The starting design is a nanobody that lies along a loop and the adjoining strand of its target, deoxynucleotide monophosphate kinase.

Target: MATKGKLIALYSDAAGSGKSEVANGLMAHGYSSVKFAGPLKNMARGLLGSMGFDSETVERMIEGDLKETVIPGFKTVTPRQIMQTLGTDWGREAIDQDLWTKVAAAKIEGLREKGINVVVDDLRFPNEYDLVASLGGTLVQVVRSDPSREAGGAYEGKLSGHLFHHIIFNNGTLRELYSKTLLLAQSI

Starting nanobody: QVQLVESGGGLVQAGGSLRLSCAASGSISSISAMGWYRQAPGKERELVAAIYSDSGKTYYADSVKGRFTISRDNAKNTVYLQMNSLKPEDTAVYYCAAADSYTGRRYWGQGTQVTVSS

Predicted starting complex, target first:
């Protein structure tokens, strides 16, 4: 009997794949969410909160419509710039190239050792892919295949040359997507 | 731009062997990984084996480790899946897949049926 929680990491090449709906389905069935970007976003929340912005505004700055807007009190600085420089210039370049994956590994394994299943839905980079694989996690790609749709929108990640352990094709209803999600979770 | 053609599927008794082939053609210079997925009725596709062109690194699903071997013939742009000690649980449609590191596209073959009788 395995006592360690399962680990599923979700990836998609483009926005609108249904990846967040897959994550929601897993969480509704007891999975805890961990994000690679979670720690750096929490640091940014602490900074913005200390500047006096209320929590609702801070969330708009970190996750919402204010991410690209110059922060009151600065000439050119946006919340995106804060997060990008914190993640790359400080975290990866000044501290450790694997800082964020080491933080994520500690959090993921702490939960799994307690028997808690974990979903990560912001997989973007090869070192994150390798971490999930090294921990015995399941790498899942979510695809919304509609050959009549023009390719558009931003390229979300750097895993173009990688193959994933499972593919969830989001070609139908939301109910069908949730059913595929649960079947996958049960099969692993 | 990239076409993948599978061959080698069929019916085989449990304990037997099959060898699948996947020939790649077209704009293949930036294909960084090739592999085999399988899909049993009512299930999602699962990666069975993969081979990465840069490193030669391979991946195998736990359910096939020690029984299946992936290999590549660079001169023919063909990957092979040698499937030994086949079990009824290996019954599925097997799809060749390729990942293009430059464009971000993933390509699929049409699939070949493998049926393992007990």
């Amino acid at each position: 009997m395995a006592t360690k929680g399962k680990l599923i990491a979700l990836y998609s090449d483009a926005a609108g794949s249904g990846k967040s709906e897959v994550a929601n389905g897993l969480m509704a069935h007891g999975y805890s969410s961990v994000k690679f970007a979670g720690p750096l976003k929490n640091m940014a929340r602490g900074l913005l909160g200390s500047m006096g912005f209320d929590s609702e505004t801070v969330e708009r700055m970190i996750e919402g419509d204010l991410k690209e807007t110059v922060i009151p009190g600065f000439k050119t600085v946006t919340p995106r710039q804060i997060m990008q420089t914190l993640g790359t210039d400080w975290g990866r370049e000044a501290i450790d190239q694997d800082l964020w994956t080491k933080v994520a590994a500690a959090k993921i394994e702490g939960l799994r050792e307690k028997g808690i299943n974990v979903v990560v839905d912001d997989l973007r980079f090869p070192n994150e892919y390798d971490l999930v694989a090294s921990l015995g996690g399941t790498l899942v790609q979510v695809v919304r295949s509609d050959p009549s749709r023009e390719a558009g929108g931003a390229y979300e990640g750097k895993l173009s040359g990688h193959l994933f352990h499972h593919i969830i094709f989001n070609n139908g209803t939301l109910r069908e997507l949730y059913s595929k999600t649960l079947l996958l979770a049960q099969s692993i | 731009q990239v076409q993948l053609v599978e061959s080698g599927g069929g019916l085989v008794q449990a304990g037997g062997s099959l060898r699948l082939s996947c020939a790649a053609s077209g704009s293949i210079s930036s294909i960084s990984a090739m592999g085999w997925y399988r899909q049993a009725p009512g299930k999602e596709r699962e990666l069975v084996a993969a081979i990465y062109s840069d490193s030669g690194k391979t991946y195998y699903a736990d359910s096939v480790k020690g029984r299946f071997t992936i290999s590549r013939d660079n001169a023919k742009n063909t990957v092979y899946l040698q499937m030994n000690s086949l079990k009824p649980e290996d019954t599925a449609v097997y799809y060749c897949a390729a990942a293009d590191s430059y464009t971000g596209r993933r390509y699929w073959g049409q699939g070949t049926q493998v049926t393992v009788s007990s």

Numbering is sequential along each chain. The nanobody's framework residues R45 and L47 pair backbone to backbone with target I167 and H165, while its Y37 and W108 rest against target I167. Its CDR loops gather around the target loop from L159 to F164. All structures and binding effects here are computed estimates that only experiments could confirm. Each step modifies the best design so far, called the parent.

Q: Binder Y52, in CDR2, hydrogen-bonds to the backbone of target L163, and D100, in CDR3, grazes target S160 and G161. Does binding get worse or better with Y52->E/D100->R?

A: Far worse, the prediction says. The variant cannot be placed reliably on the target, so no new contacts explain the loss, and neither substitution can be blamed alone. The parent stays.

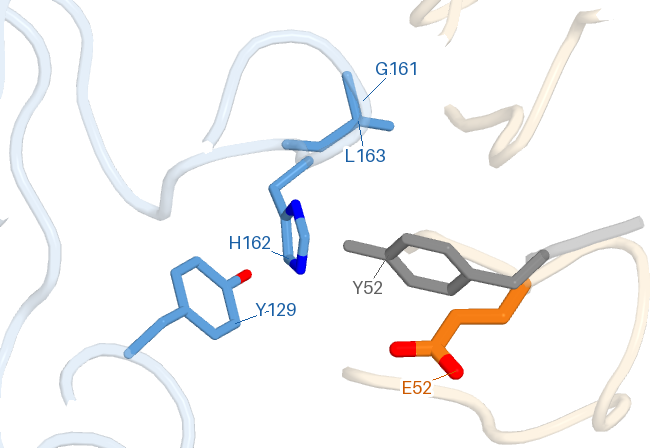
Y52->E beside target Y129, G161, H162 and L163, with the old side chain gray, the new one orange and the target's residues blue. Here and below, any dashes link polar atoms that lie close in one sampled model; the text follows the consensus of the predictions, so the two can differ.

Q: Binder S101, in CDR3, hydrogen-bonds through its backbone to target S160. Following S101->R, how does binding compare with the parent's?

A: It is predicted to be better, and R101 is carried forward. The arginine only brushes target S160 and G161, but binder D100 gains a backbone-to-backbone hydrogen bond with G161. The benefit may come from how CDR3 settles against the target loop.

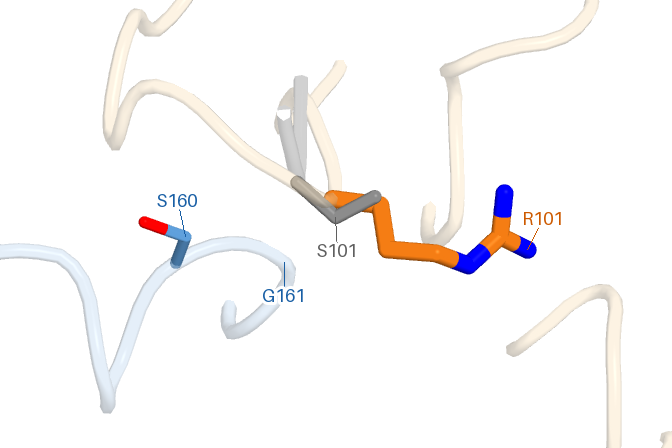
S101->R with target S160 and G161.

Q: In CDR3, binder A99 nestles against target G161 and L163, next to D100 and its backbone bond to G161. Imagine a version differing only by A99->L/D100->S. How would its affinity compare?

A: Predicted affinity is far lower, with no dependable pose, and the parent stays. Leucine may be too bulky where alanine fits closely, though the change at 100 could also matter.

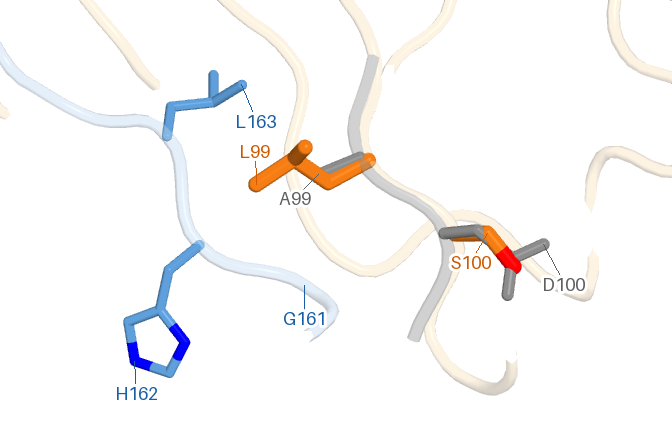
A99->L/D100->S laid onto the parent's pose, with target G161, H162 and L163.

Q: Binder Y52 bonds to the backbone of target L163, and R106, in CDR3, to that of H162. With Y52->R/R106->S, is binding tightened or loosened?

A: Greatly loosened, by the look of the model, so both are discarded. R52 finds the backbone of target G161, but S106 makes no lasting contact. Serine is probably too short to reach the loop, although its effect cannot be separated from that of R52.

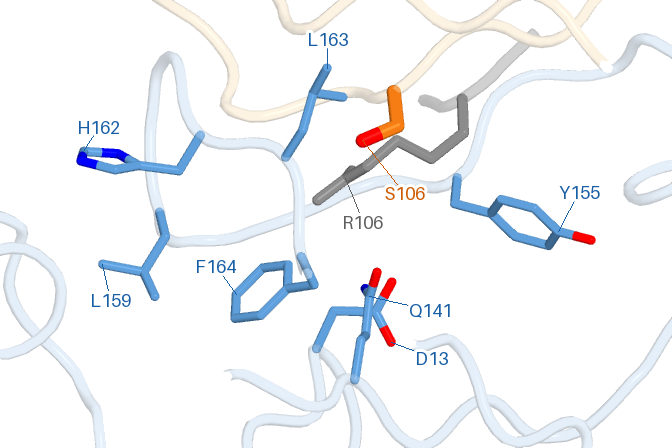
R106->S among target D13, Q141, Y155, L159, H162, L163 and F164.

Q: Binder Y59, in CDR2, lies against target H165. What does Y59->G do to affinity?

A: It lowers predicted affinity sharply and leaves no credible pose. The parent stays. This single substitution shows that Y59 matters, probably because its ring gives the histidine a broad surface to lean on. Glycine offers none, and may also make the binder's backbone more flexible.

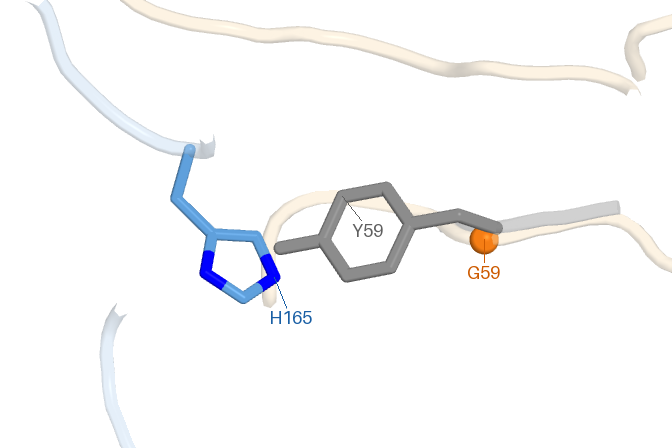
Y59->G with target H165.

Q: Binder Y52 bonds to the backbone of target L163, and Y59 covers H165. Can you tell whether binding gets worse or better with Y52->S/Y59->S?

A: Much worse, most likely, and the parent is kept. The model finds no settled placement. Serine retains a hydroxyl but lacks tyrosine's reach and flat surface, so the pair plausibly gives up both contacts.

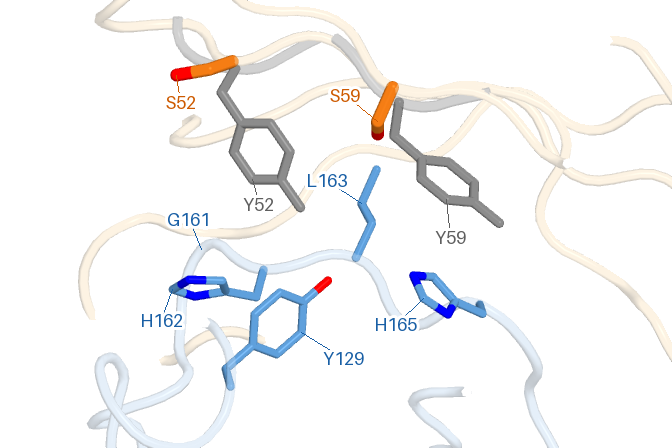
Y52->S/Y59->S laid onto the parent's pose, with target Y129, G161, H162, L163 and H165.

Q: Binder A33, in CDR1, touches target L163, and D100 pairs with the backbone of G161. Following A33->I/D100->E, how does the binder compare with the parent?

A: It is expected to bind far worse, has no trustworthy pose, and is dropped. Glutamate preserves the charge at 100, which suggests that branched isoleucine crowding L163 is the trouble, but neither substitution is tested alone.

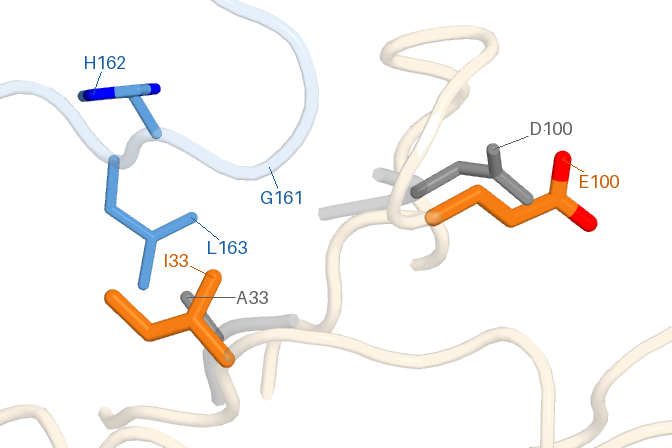
A33->I/D100->E near target G161, H162 and L163.

Q: Binder Y59 rests on target H165, while T103, in CDR3, skims S160. Imagine the parent with Y59->R/T103->N. How would its affinity compare?

A: Computed affinity is much lower, so the parent stands. R59 only grazes target A133, N103 holds nothing consistently, and binder E44 loses a salt bridge to target K180. Binder R106 gains a hydrogen bond to target Q141 and W108 meets F169, but these apparently cannot make up for the losses, including the ring against H165.

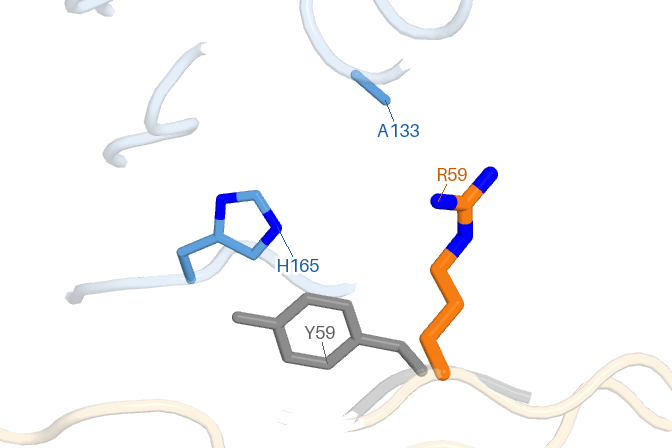
Y59->R with target A133 and H165.

Q: Binder Y52 and R106 hydrogen-bond to the backbone of target L163 and H162, respectively. With Y52->F/R106->Y, is binding tightened or loosened?

A: Loosened a great deal in the prediction, with no reliable pose. The parent stays. Phenylalanine lacks the hydroxyl, and tyrosine replaces a flexible, positive side chain with a rigid, neutral ring. Either could contribute.

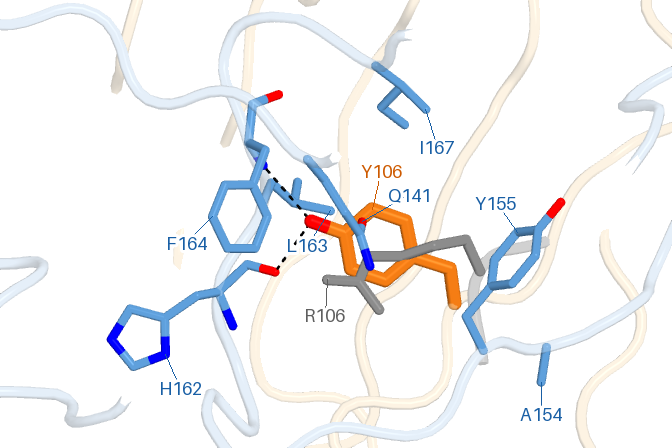
R106->Y among target Q141, A154, Y155, H162, L163, F164 and I167.

Q: Binder S32, in CDR1, hydrogen-bonds to the backbone of target G161, and the backbone of G104, in CDR3, bonds to target S160. What does S32->R/G104->N do to affinity?

A: It raises predicted affinity, and both substitutions join the parent. R32 keeps the bond to G161 and also lies against that residue, while N104 reaches target D13 and Y155. Both larger side chains seem to add contact surface, though the credit cannot be divided between them.

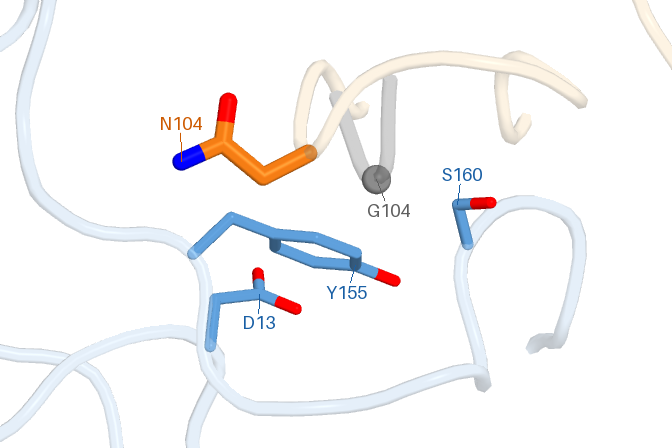
G104->N with target D13, Y155 and S160.

Q: In this parent, binder Y59 still sits against target H165. Does binding get worse or better with Y59->S alone?

A: Worse, most likely, so tyrosine stays. S59 has no persistent contact with the target in the model. A hydroxyl on a short side chain appears to be no replacement for the ring.

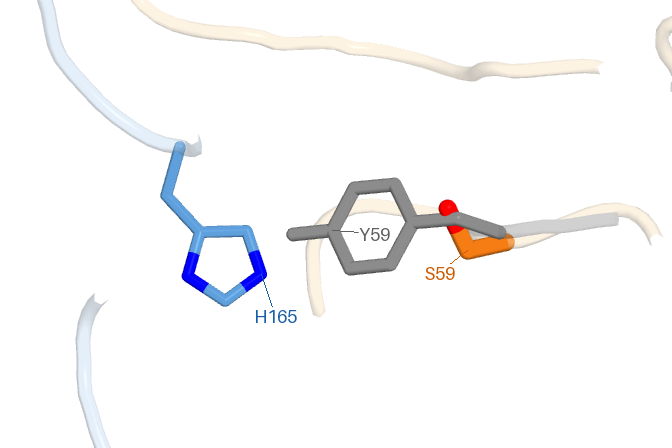
Y59->S with target H165.

Q: Binder R32 lies against target G161 and bonds to its backbone, while Y59 meets H165. Following R32->Q/Y59->Q, how does binding compare with the parent's?

A: It is modelled as worse, and neither is kept. Q32 still touches G161 but loses the hydrogen bond, and Q59 trades H165 for a hydrogen bond to target Y129. The backbones of binder D100 and T103 also gain bonds to target S160. These new polar contacts seem to be worth less than the contacts surrendered.

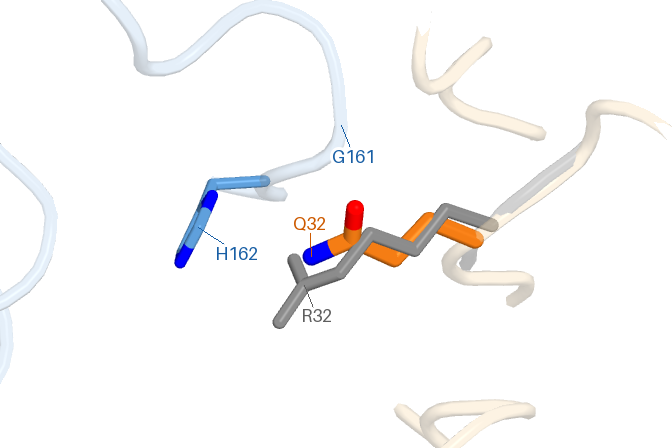
R32->Q with target G161 and H162.

Q: Binder Y52 bonds to the backbone of target L163, and A99 fits against G161 and L163. Imagine a version differing only by Y52->F/A99->R. How would its affinity compare?

A: It is predicted to be far lower, without a convincing pose, and the parent remains. As with leucine, a large residue at 99 may not fit. However, both variants containing F52 also fare badly, so the cause is uncertain.

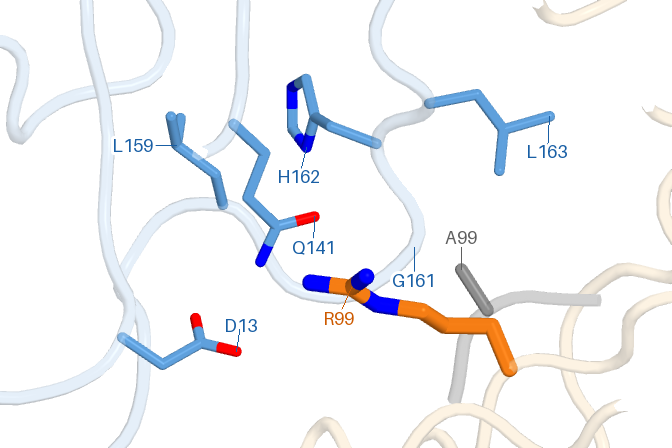
A99->R among target D13, Q141, L159, G161, H162 and L163.

Q: Binder Y59 contacts target H165, and N104 contacts D13 and Y155. With Y59->T/N104->M, is binding tightened or loosened?

A: Loosened, going by the model, so the parent is unchanged. T59 makes no stable contact, and M104 keeps D13 but loses Y155. Losing the tyrosine could account for the decline by itself, so this says little about methionine.

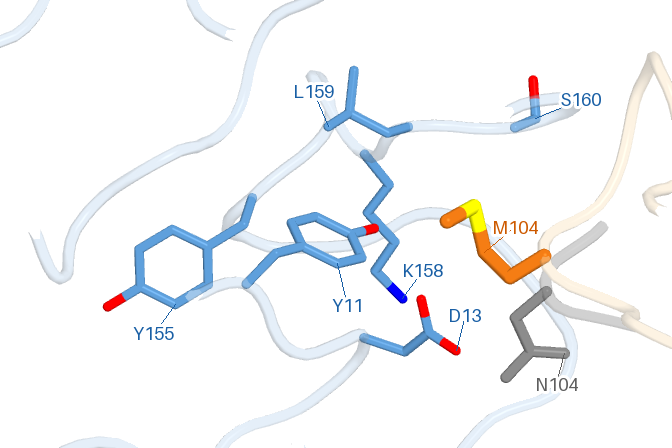
N104->M among target Y11, D13, Y155, K158, L159 and S160.

Q: Binder Y52 bonds to the backbone of target L163, while Y102, in CDR3, lightly touches S160. What does Y52->N/Y102->L do to affinity?

A: Nothing meaningful: predicted affinity holds steady, and the parent is retained. Neither new residue engages the target consistently. Binder R32 shifts its packing from target G161 to H162, E44 meets I168, and N104 bonds to the backbone of G157. Meanwhile binder L47 loses target L163, and D100 loses its bond to G161. Gains and losses may cancel. Y52 therefore looks replaceable in this setting, which cautions against blaming the earlier declines on its lost bond alone.

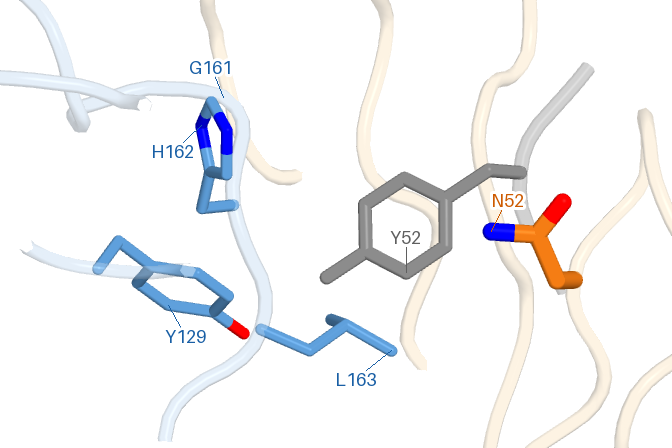
Y52->N with target Y129, G161, H162 and L163.

Q: Binder Y102 brushes target S160, and R106 forms a salt bridge with D13 and bonds to the backbone of L159 and H162. Does binding get worse or better with Y102->F/R106->K?

A: Better, most likely, and both are carried forward. F102 has no regular contact. K106 gives up D13 and L159, but hydrogen-bonds to target Q141 and the backbone of S160 and H162, pairs its own backbone with S160, and lies along G161 and H162.

Binder N104 gains bonds to the backbone of target G157 and G161, and R32 moves its packing from G161 to H162. Binder Y52 and D100 lose their bonds to the target backbone. Slimmer lysine may let CDR3 sit more snugly, although F102 could share the credit.

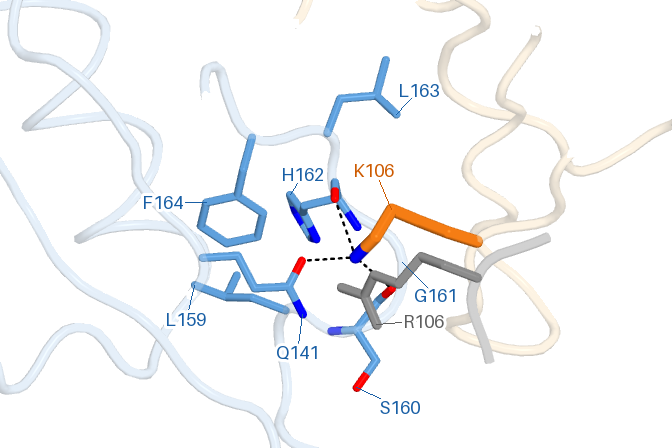
R106->K among target Q141, L159, S160, G161, H162, L163 and F164.

The best design overall carries S32->R/S101->R/Y102->F/G104->N/R106->K. It is predicted to bind far better than the start, and its interface is modelled with confidence.

Final nanobody: QVQLVESGGGLVQAGGSLRLSCAASGSISSIRAMGWYRQAPGKERELVAAIYSDSGKTYYADSVKGRFTISRDNAKNTVYLQMNSLKPEDTAVYYCAAADRFTNRKYWGQGTQVTVSS

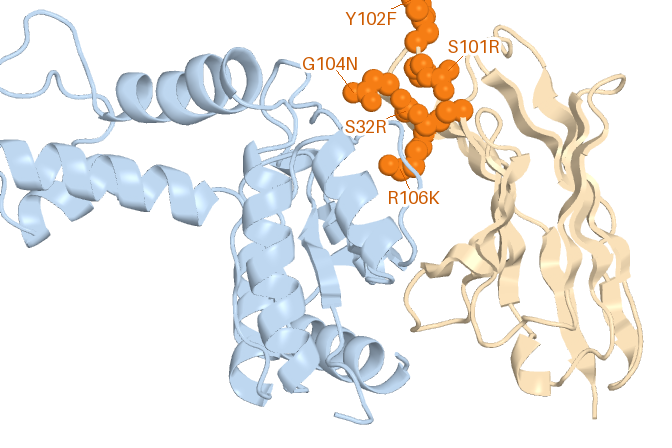
The whole final complex, with the target pale blue, the binder pale orange and the side chains that differ from the start as orange spheres.

What does this target want from a binder? Along its strand, the predictions favor backbone pairing by binder R45 and L47, with Y37, L47 and W108 covering target L163, F164 and I167, though these framework positions are never varied. They favor tyrosine at binder 59 against target H165, since every variant replacing it fares worse.

At the target loop from G157 to H162, they favor side chains that can donate hydrogen bonds to exposed backbone: arginine at binder 32, asparagine at 104 and lysine at 106, each introduced as part of a pair. Arginine at 101 appears to help indirectly, while 52 and 102 show some tolerance.

The predictions argue against bulk at binder 33 and 99, where alanines sit close to target L163, against serine or tyrosine at 106, and against replacing D100, although all of that evidence comes from paired substitutions.